Designing a minibinder against a cell wall galactomannoprotein

The target is the cell wall galactomannoprotein of Asterophora parasitica.

Target sequence: MRFSSVFVLASLVVSSFASTAADVKAAIAIIDANLNGLANAVSTLPLVGGTLSQVLAIHTNAGPLIAASNKGAADAVNVSPKPLSVVDGRVILDSVQALESNIYHTLDDIADRSNIFSGFHVPAIPALIKQDLVNWNTATLALGAGLIGSVPADLLGNVTAFTTRTAANFGAAIAAFP

Starting minibinder: NNSGLSPEEQAARQAMLQAMIPILVKMLDKVEELRKAAGNKSEELSRIQKRLLKMLNDVIKKL

Predicted complex (target, then binder):
């Protein structure tokens, strides 16, 4: 039937634009890789005697991490089917929970260095780094919200807890900046 | 603000500003090396350094 062919094509087009559970997991792996890049840039900046290059490497590494986090958020928002199966939801939840310690250590390390960023005779640097933290926070909370909208009820508490803990840690790090 | 620019023009402006940062930092690194080699006595190198720091600050403020 001609109507049946049109409905099949429309369904295929919608499916072609949706993400899968595997896409979300892959996006989280890319977040992990870029988080390691930022963490390394931050750890390279000493607490005393750092260079302008080392400080701006933090900004340079924050960009790809923010972009990867926004891509992961978009994949989580667009994932199909919804709700995810408990198995697929668990895999994805485990993937974001595996990031948590590195996120929090990186945020703490940036906050520990917050007084350094004003020491380079470039007054705009502290605001630049603060804006990177704000943008990273926004992207990560958007990922949390996308997962909240996609996981089965069994996992909703865990994703909400991840989002709440992450928001608190971003808030603490951002508060270290004027 | 970017309200008068098309999305393509806004993206190009941001890309140019971001690309200027590593260039200015490399120039500042070189100027500092030269200042140290001159025992921090070169007024010309000091003026160049101050100008580059101001340029970097102006670029960052426009992001």
């Amino acid at each position: 039937m001609r109507f049946s062919s049109v409905f099949v094509l429309a369904s295929l087009v919608v499916s072609s634009f949706a993400s899968t559970a595997a896409d979300v997991k892959a996006a989280i792996a890319i977040i992990d890789a870029n988080l390691n890049g930022l963490a390394n840039a931050v750890s390279t900046l000493p607490l005393v005697g750092g260079t302008l290059s080392q400080v701006l490497a933090i900004h340079t590494n924050a960009g790809p991490l923010i972009a990867a986090s926004n891509k992961g958020a978009a994949d989580a928002v667009n994932v199909s089917p919804k709700p995810l199966s408990v198995v697929d939801g668990r895999v994805i939840l485990d993937s974001v929970q595996a990031l948590e310690s590195n996120i929090y250590h990186t945020l703490d390390d940036i906050a520990d260095r917050s007084n350094i960023f004003s020491g380079f005779h470039v007054p705009a640097i502290p605001a630049l780094i603060k804006q990177d933290l704000v943008n990273w926070n926004t992207a990560t909370l958007a990922l949390g919200a996308g997962l909240i909208g996609s996981v089965p009820a069994d996992l909703l508490g865990n994703v909400t807890a991840f989002t709440t803990r992450t928001a608190a840690n971003f808030g603490a790090a951002i508060a270290a900046f004027p | 603000n970017n309200s008068g620019l098309s999305p393509e023009e806004q993206a190009a402006r941001q890309a140019m500003l971001q690309a200027m940062i590593p260039i200015l930092v490399k120039m500042l690194d070189k100027v500092e090396e030269l200042r140290k080699a001159a025992g921090n006595k070169s007024e010309e190198l000091s003026r160049i350094q101050k100008r580059l720091l101001k340029m970097l600050n102006d670029v960052i403020k426009k992001l």

All structures and binding outcomes here are computational predictions, and none has been measured.

1. Does predicted binding go up, go down or stay flat after I60R? Down, and by a lot. In the starting design, I60 on the binder's second helix rests against A124 and L128 of the target. With arginine there, no reliable bound arrangement emerges. A likely reason is that a long, charged side chain is costly to bury against two nonpolar residues. The starting design remains the incumbent, the best design so far.

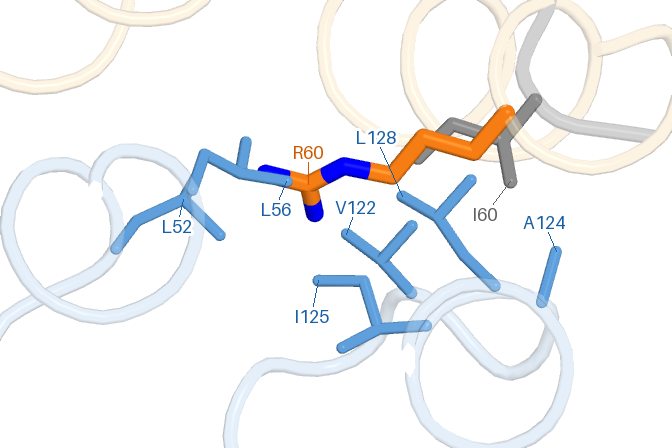
I60R, laid onto the starting design's pose near target A124, I125 and L128, with the old side chain in gray, the new one in orange and the target's residues in blue. Only one of the repeated predictions is pictured each time, with dashes for its possible hydrogen bonds; a bond that most other predictions lack is treated as absent in the text.

2. Would I60Y be a gain or a loss for modelled binding? A large loss. Again the contacts of binder I60 with target A124 and L128 give way to an uncertain placement of the binder. Tyrosine carries no charge, so charge alone cannot explain both results. It and arginine are both larger than isoleucine and polar at the tip, which suggests that this spot suits a compact, nonpolar side chain. I60 stays.

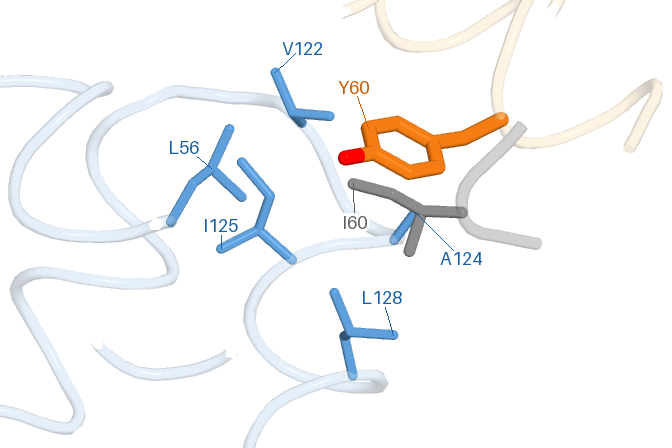
I60Y near target V122, A124, I125 and L128.

3. True or false: with I21M and V25A, the binder is expected to bind less well than the incumbent. False; it is predicted to bind better. Both positions lie on the binder's first helix. I21 touched target L56, whereas the longer, more flexible M21 reaches target H59. V25 lay against target S53 and L56, and A25 lies against L52 and L56. One turn along, the binder's unchanged D29 now meets target T51 and forms hydrogen bonds with the backbone of L52 and S53. The smaller alanine may let the helix settle close enough for those bonds, though the two mutations are not tested apart. This mutant becomes the incumbent.

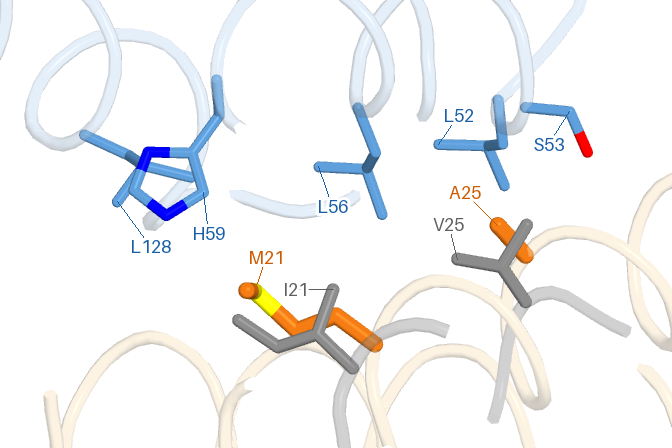
V25A and I21M with target L52, S53, L56 and H59.

4. Is the mutant with A25Y and L56F worth pursuing? No, its predicted binding is far worse. In the incumbent, binder A25 touches target L52 and L56, and the binder's own L56, on the second helix, touches those same two leucines plus V122. With both aromatic rings in place, the complex cannot be modelled with confidence. The center of the interface probably lacks room for so much added bulk, but either ring, or both, could be responsible. Neither mutation is kept.

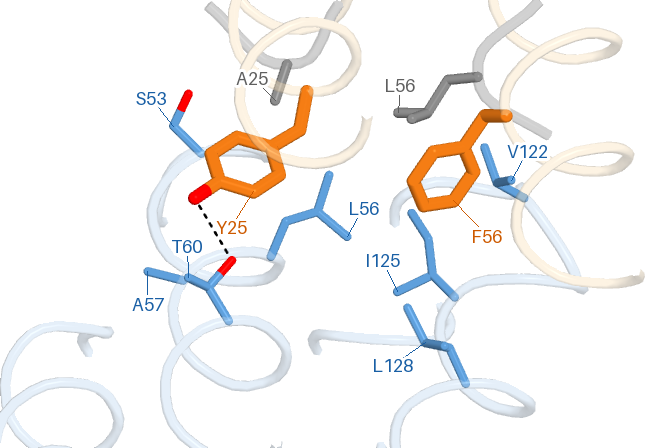
A25Y and L56F with target S53, L56, T60, V122 and I125.

5. Up, down or flat: where does computed binding go after P22K? Up. P22, in the binder's first helix, made no lasting contact with the target, while K22 lies against target T60. Nearby, binder M21 picks up target L56 as A25 lets go of it. Lysine's long hydrocarbon stem can cover a threonine while leaving its charge in water. Removing proline also restores a backbone hydrogen-bond donor, which may steady the helix. P22K joins the incumbent.

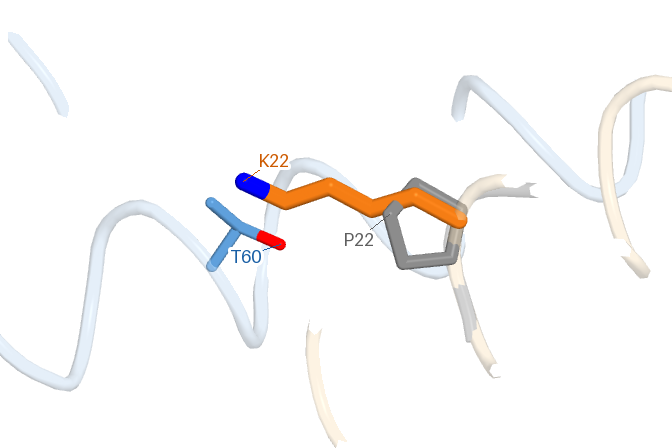
P22K beside target T60.

6. Would Q18R together with L53P be a gain or a loss? A loss in predicted binding. On the first helix, R18 keeps the hydrogen bond that Q18 made to target H59. On the second, L53 only grazed target L52, F120, H121 and V122, and P53 grazes just H121 and V122. Elsewhere, binder A25 gains a contact with target L56 and binder D29 one with L52, but binder K22 leaves target T60 and the two L56 residues part. Proline may distort the second helix and shift the fit, although a share for arginine cannot be excluded. The incumbent stands.

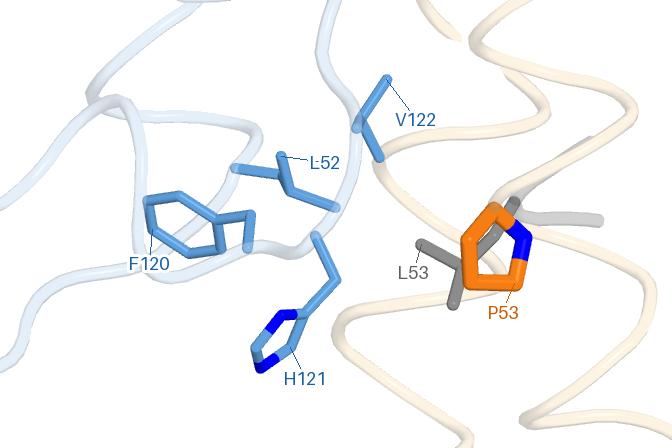
L53P near target L52, F120, H121 and V122.

7. True or false: changing the same two positions by Q18E and L53E weakens predicted binding. False; it improves. Binder E18 retains the hydrogen bond to target H59 and now also lies against that residue. Binder E53 makes a firm contact with V122 in a target loop, which leucine had only brushed. A carboxylate is a good partner for histidine, particularly if the histidine is protonated, and glutamate's stem can lean on a valine while its tip stays in water. Either change could account for the gain, and both pass into the new incumbent.

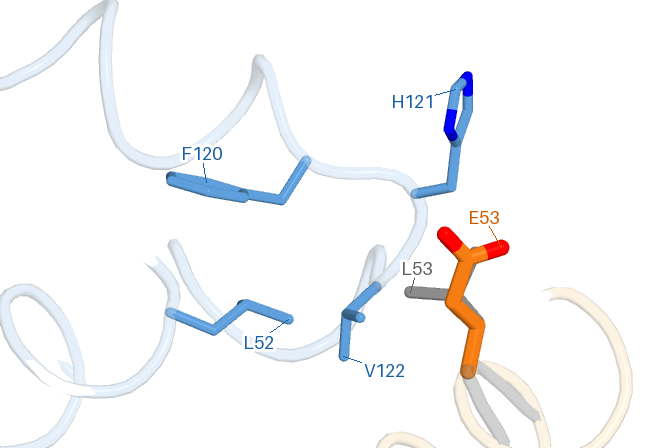
L53E near target L52, F120, H121 and V122.

8. Is the K50A mutant worth pursuing? Not for binding, which is predicted to be about the same. Position 50 is on the binder's second helix, and neither lysine nor alanine has a persistent contact with the target there. Trimming the side chain and removing its charge thus seems to take nothing from the interface and add nothing to it. The incumbent keeps K50.

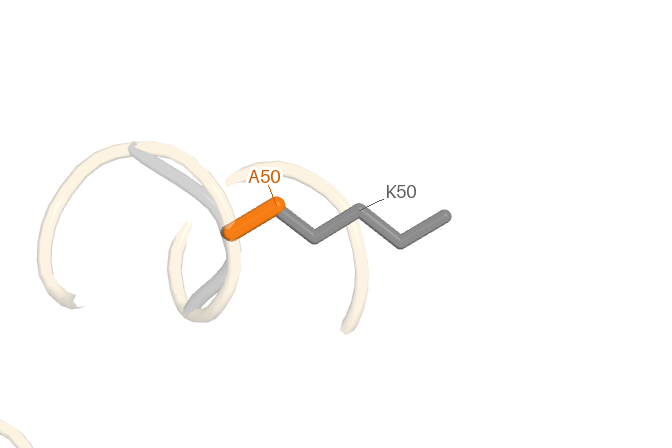
K50A, with no target residue close enough to be drawn.

9. After E18F and L63V, is modelled binding up, down or flat? Down. Binder F18 lies against target H59 and T60 but cannot make glutamate's hydrogen bond to H59. At the binder's C-terminal end, L63 reached target L128, and the shorter V63 has no regular partner. Binder M21 also loses target H59, K22 loses T60, and the two L56 residues separate, while binder A25 gains target L56. The ring may displace its neighbors, and valine may be too short, but their effects cannot be separated. Both are dropped.

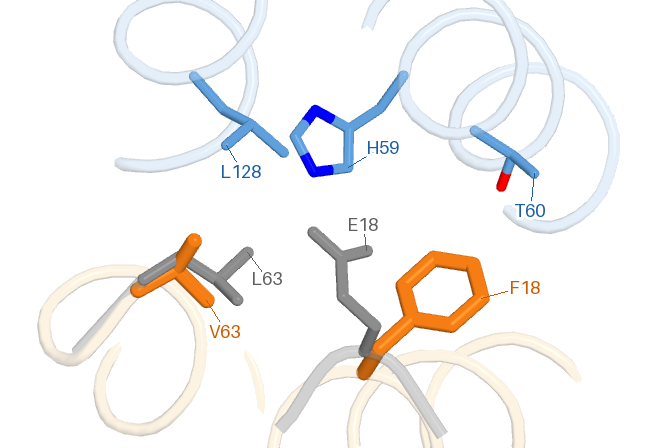
E18F and L63V with target H59, T60 and L128.

10. Would E53L with N57I be a gain or a loss for expected binding? A heavy loss. Back at leucine, binder position 53 once more only skims target V122. One turn along the second helix, N57 had touched target V122 and P123 and formed a hydrogen bond with the backbone of A124; I57 keeps only the V122 contact. Binder L56 also loses V122, and binder I60 loses the contact it had acquired with target I125. Isoleucine has no side-chain group for hydrogen bonding, so the missing link to the backbone is a plausible cause, though the reversal at 53 may add to it. The incumbent is unchanged.

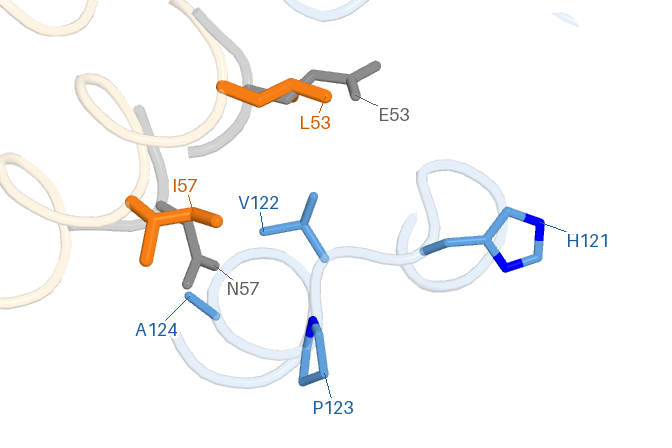
N57I and E53L with target H121, V122, P123 and A124.

11. True or false: with L28P and E53G, the binder is predicted to bind less well than the incumbent. True, and by a wide margin. Binder L28 rested on target L52 and binder E53 on target V122, but the mutant has no dependable docked position from which to read new contacts. Proline disrupts a helix's backbone hydrogen bonds and glycine makes it more flexible. With one in each helix, the binder may lose its shape as well as those two contacts. Neither is carried forward.

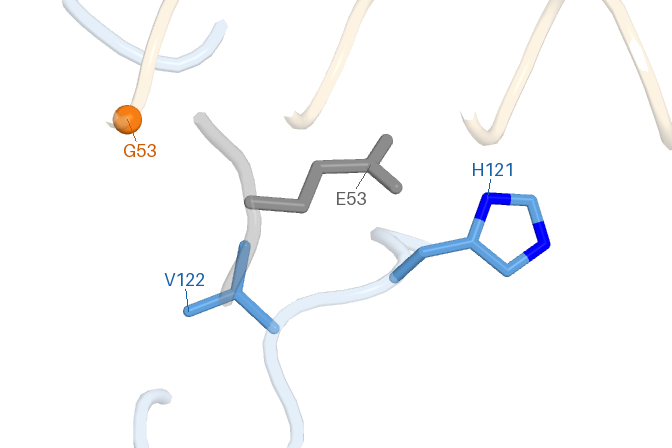
E53G, laid onto the incumbent's pose near target H121 and V122.

12. Is the mutant with L28W and L56I worth pursuing? Not for computed binding, which barely changes. Binder W28 keeps leucine's contact with target L52 and extends to F120. Binder I56 holds on to target V122 but gives up L52 and L56. In addition, binder M21 loses target H59 and N57 loses P123. The wider reach of tryptophan may offset these losses, or each mutation may simply matter little. The incumbent keeps both leucines.

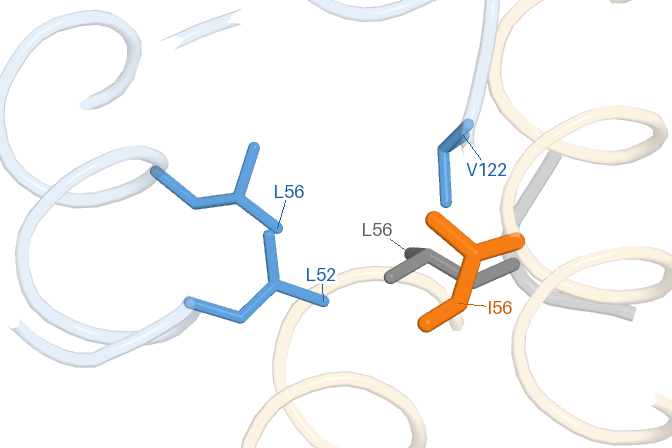
L56I with target L52, L56 and V122.

13. Up, down or flat for predicted binding after K22Y and D29Q? Sharply down. Binder Y22 does not maintain lysine's contact with target T60. Binder D29 had touched target T51 and L52 and formed hydrogen bonds with the backbone of L52 and S53 and with the S53 side chain. Q29 retains only the bond to that side chain, and the two L56 residues also come apart. Aspartate's short, charged side chain is well suited to the exposed backbone NH groups often found at the start of a helix, and the longer, neutral glutamine may be a poor substitute. The loss at 22 could matter too. Both mutations are set aside.

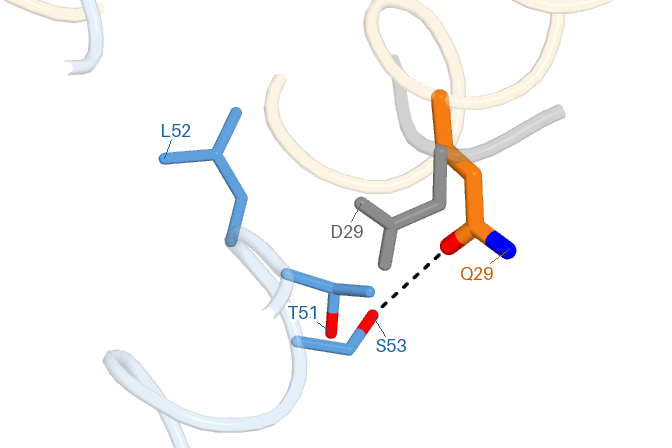
D29Q with target T51, L52 and S53.

14. Would L28I be a gain or a loss? Neither, according to the prediction. I28 on the binder's first helix touches target L52 just as leucine did. Binder I60 loses its contact with target I125, at no evident cost. Position 28 appears to need only a nonpolar surface against L52, with little regard for where the side chain branches. The incumbent retains L28.

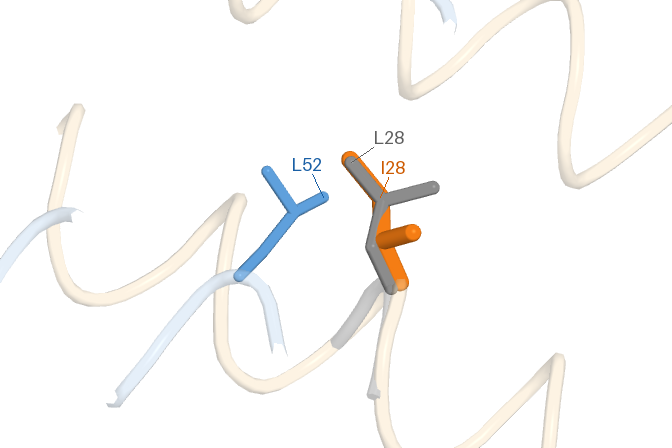
L28I beside target L52.

15. True or false: with L28V and K61V, predicted binding falls below that of the incumbent. False; it is about as good. The smaller V28 of the binder still reaches target L52, in keeping with the tolerance seen for isoleucine and tryptophan. Near the end of the second helix, binder position 61 scarcely meets target A124 as either lysine or valine, so there is probably little to gain or lose. Neither mutation is adopted.

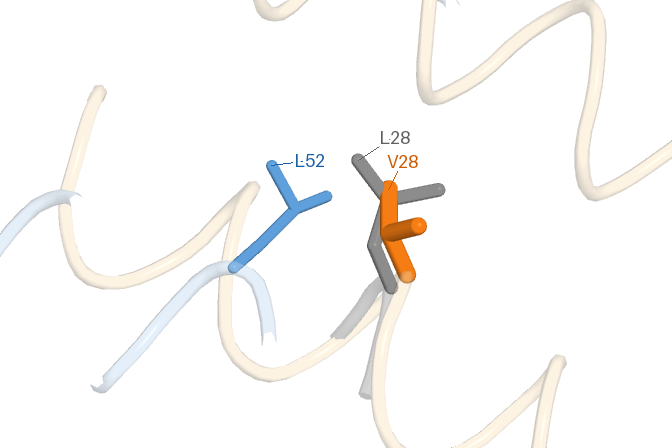
L28V beside target L52.

The best design overall is the mutant from step 7, which carries Q18E, I21M, P22K, V25A and L53E. It is predicted to bind far better than the starting design, and its interface is modelled with confidence.

Final minibinder: NNSGLSPEEQAARQAMLEAMMKILAKMLDKVEELRKAAGNKSEELSRIQKRLEKMLNDVIKKL

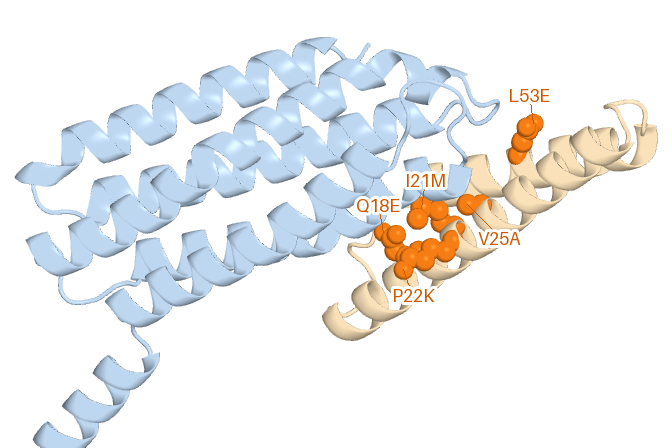
The whole final complex, with the target in pale blue, the binder in pale orange and the side chains that differ from the start as orange spheres.

What does this target want from a binder? The predictions favor a nonpolar center flanked by hydrogen bonds, although much of the evidence comes from paired mutations. Along the target's T51 to T60 stretch, they favor a hydrogen-bonding partner for H59 at binder position 18, such as glutamate, with methionine at 21 against L56 and H59, lysine at 22 against T60, and a small alanine at 25. Aspartate at 29 supplies the bonds to the backbone of target L52 and S53. Binder position 28 covers target L52 and accepts nonpolar side chains of quite different sizes.

On the binder's second helix, the predictions favor glutamate at 53 against target V122, an aliphatic residue such as leucine at 56 in the center, and asparagine at 57 for its bond to the backbone of target A124. Isoleucine at 60 and leucine at 63 cover the nonpolar patch around target L128, while binder positions 50 and 61 appear to matter little. The models argue against large, polar-tipped side chains at 60, aromatic rings at 25 and 56 together, proline or glycine within the helices, and changes that give up the hydrogen bonds made by binder positions 18, 29 and 57.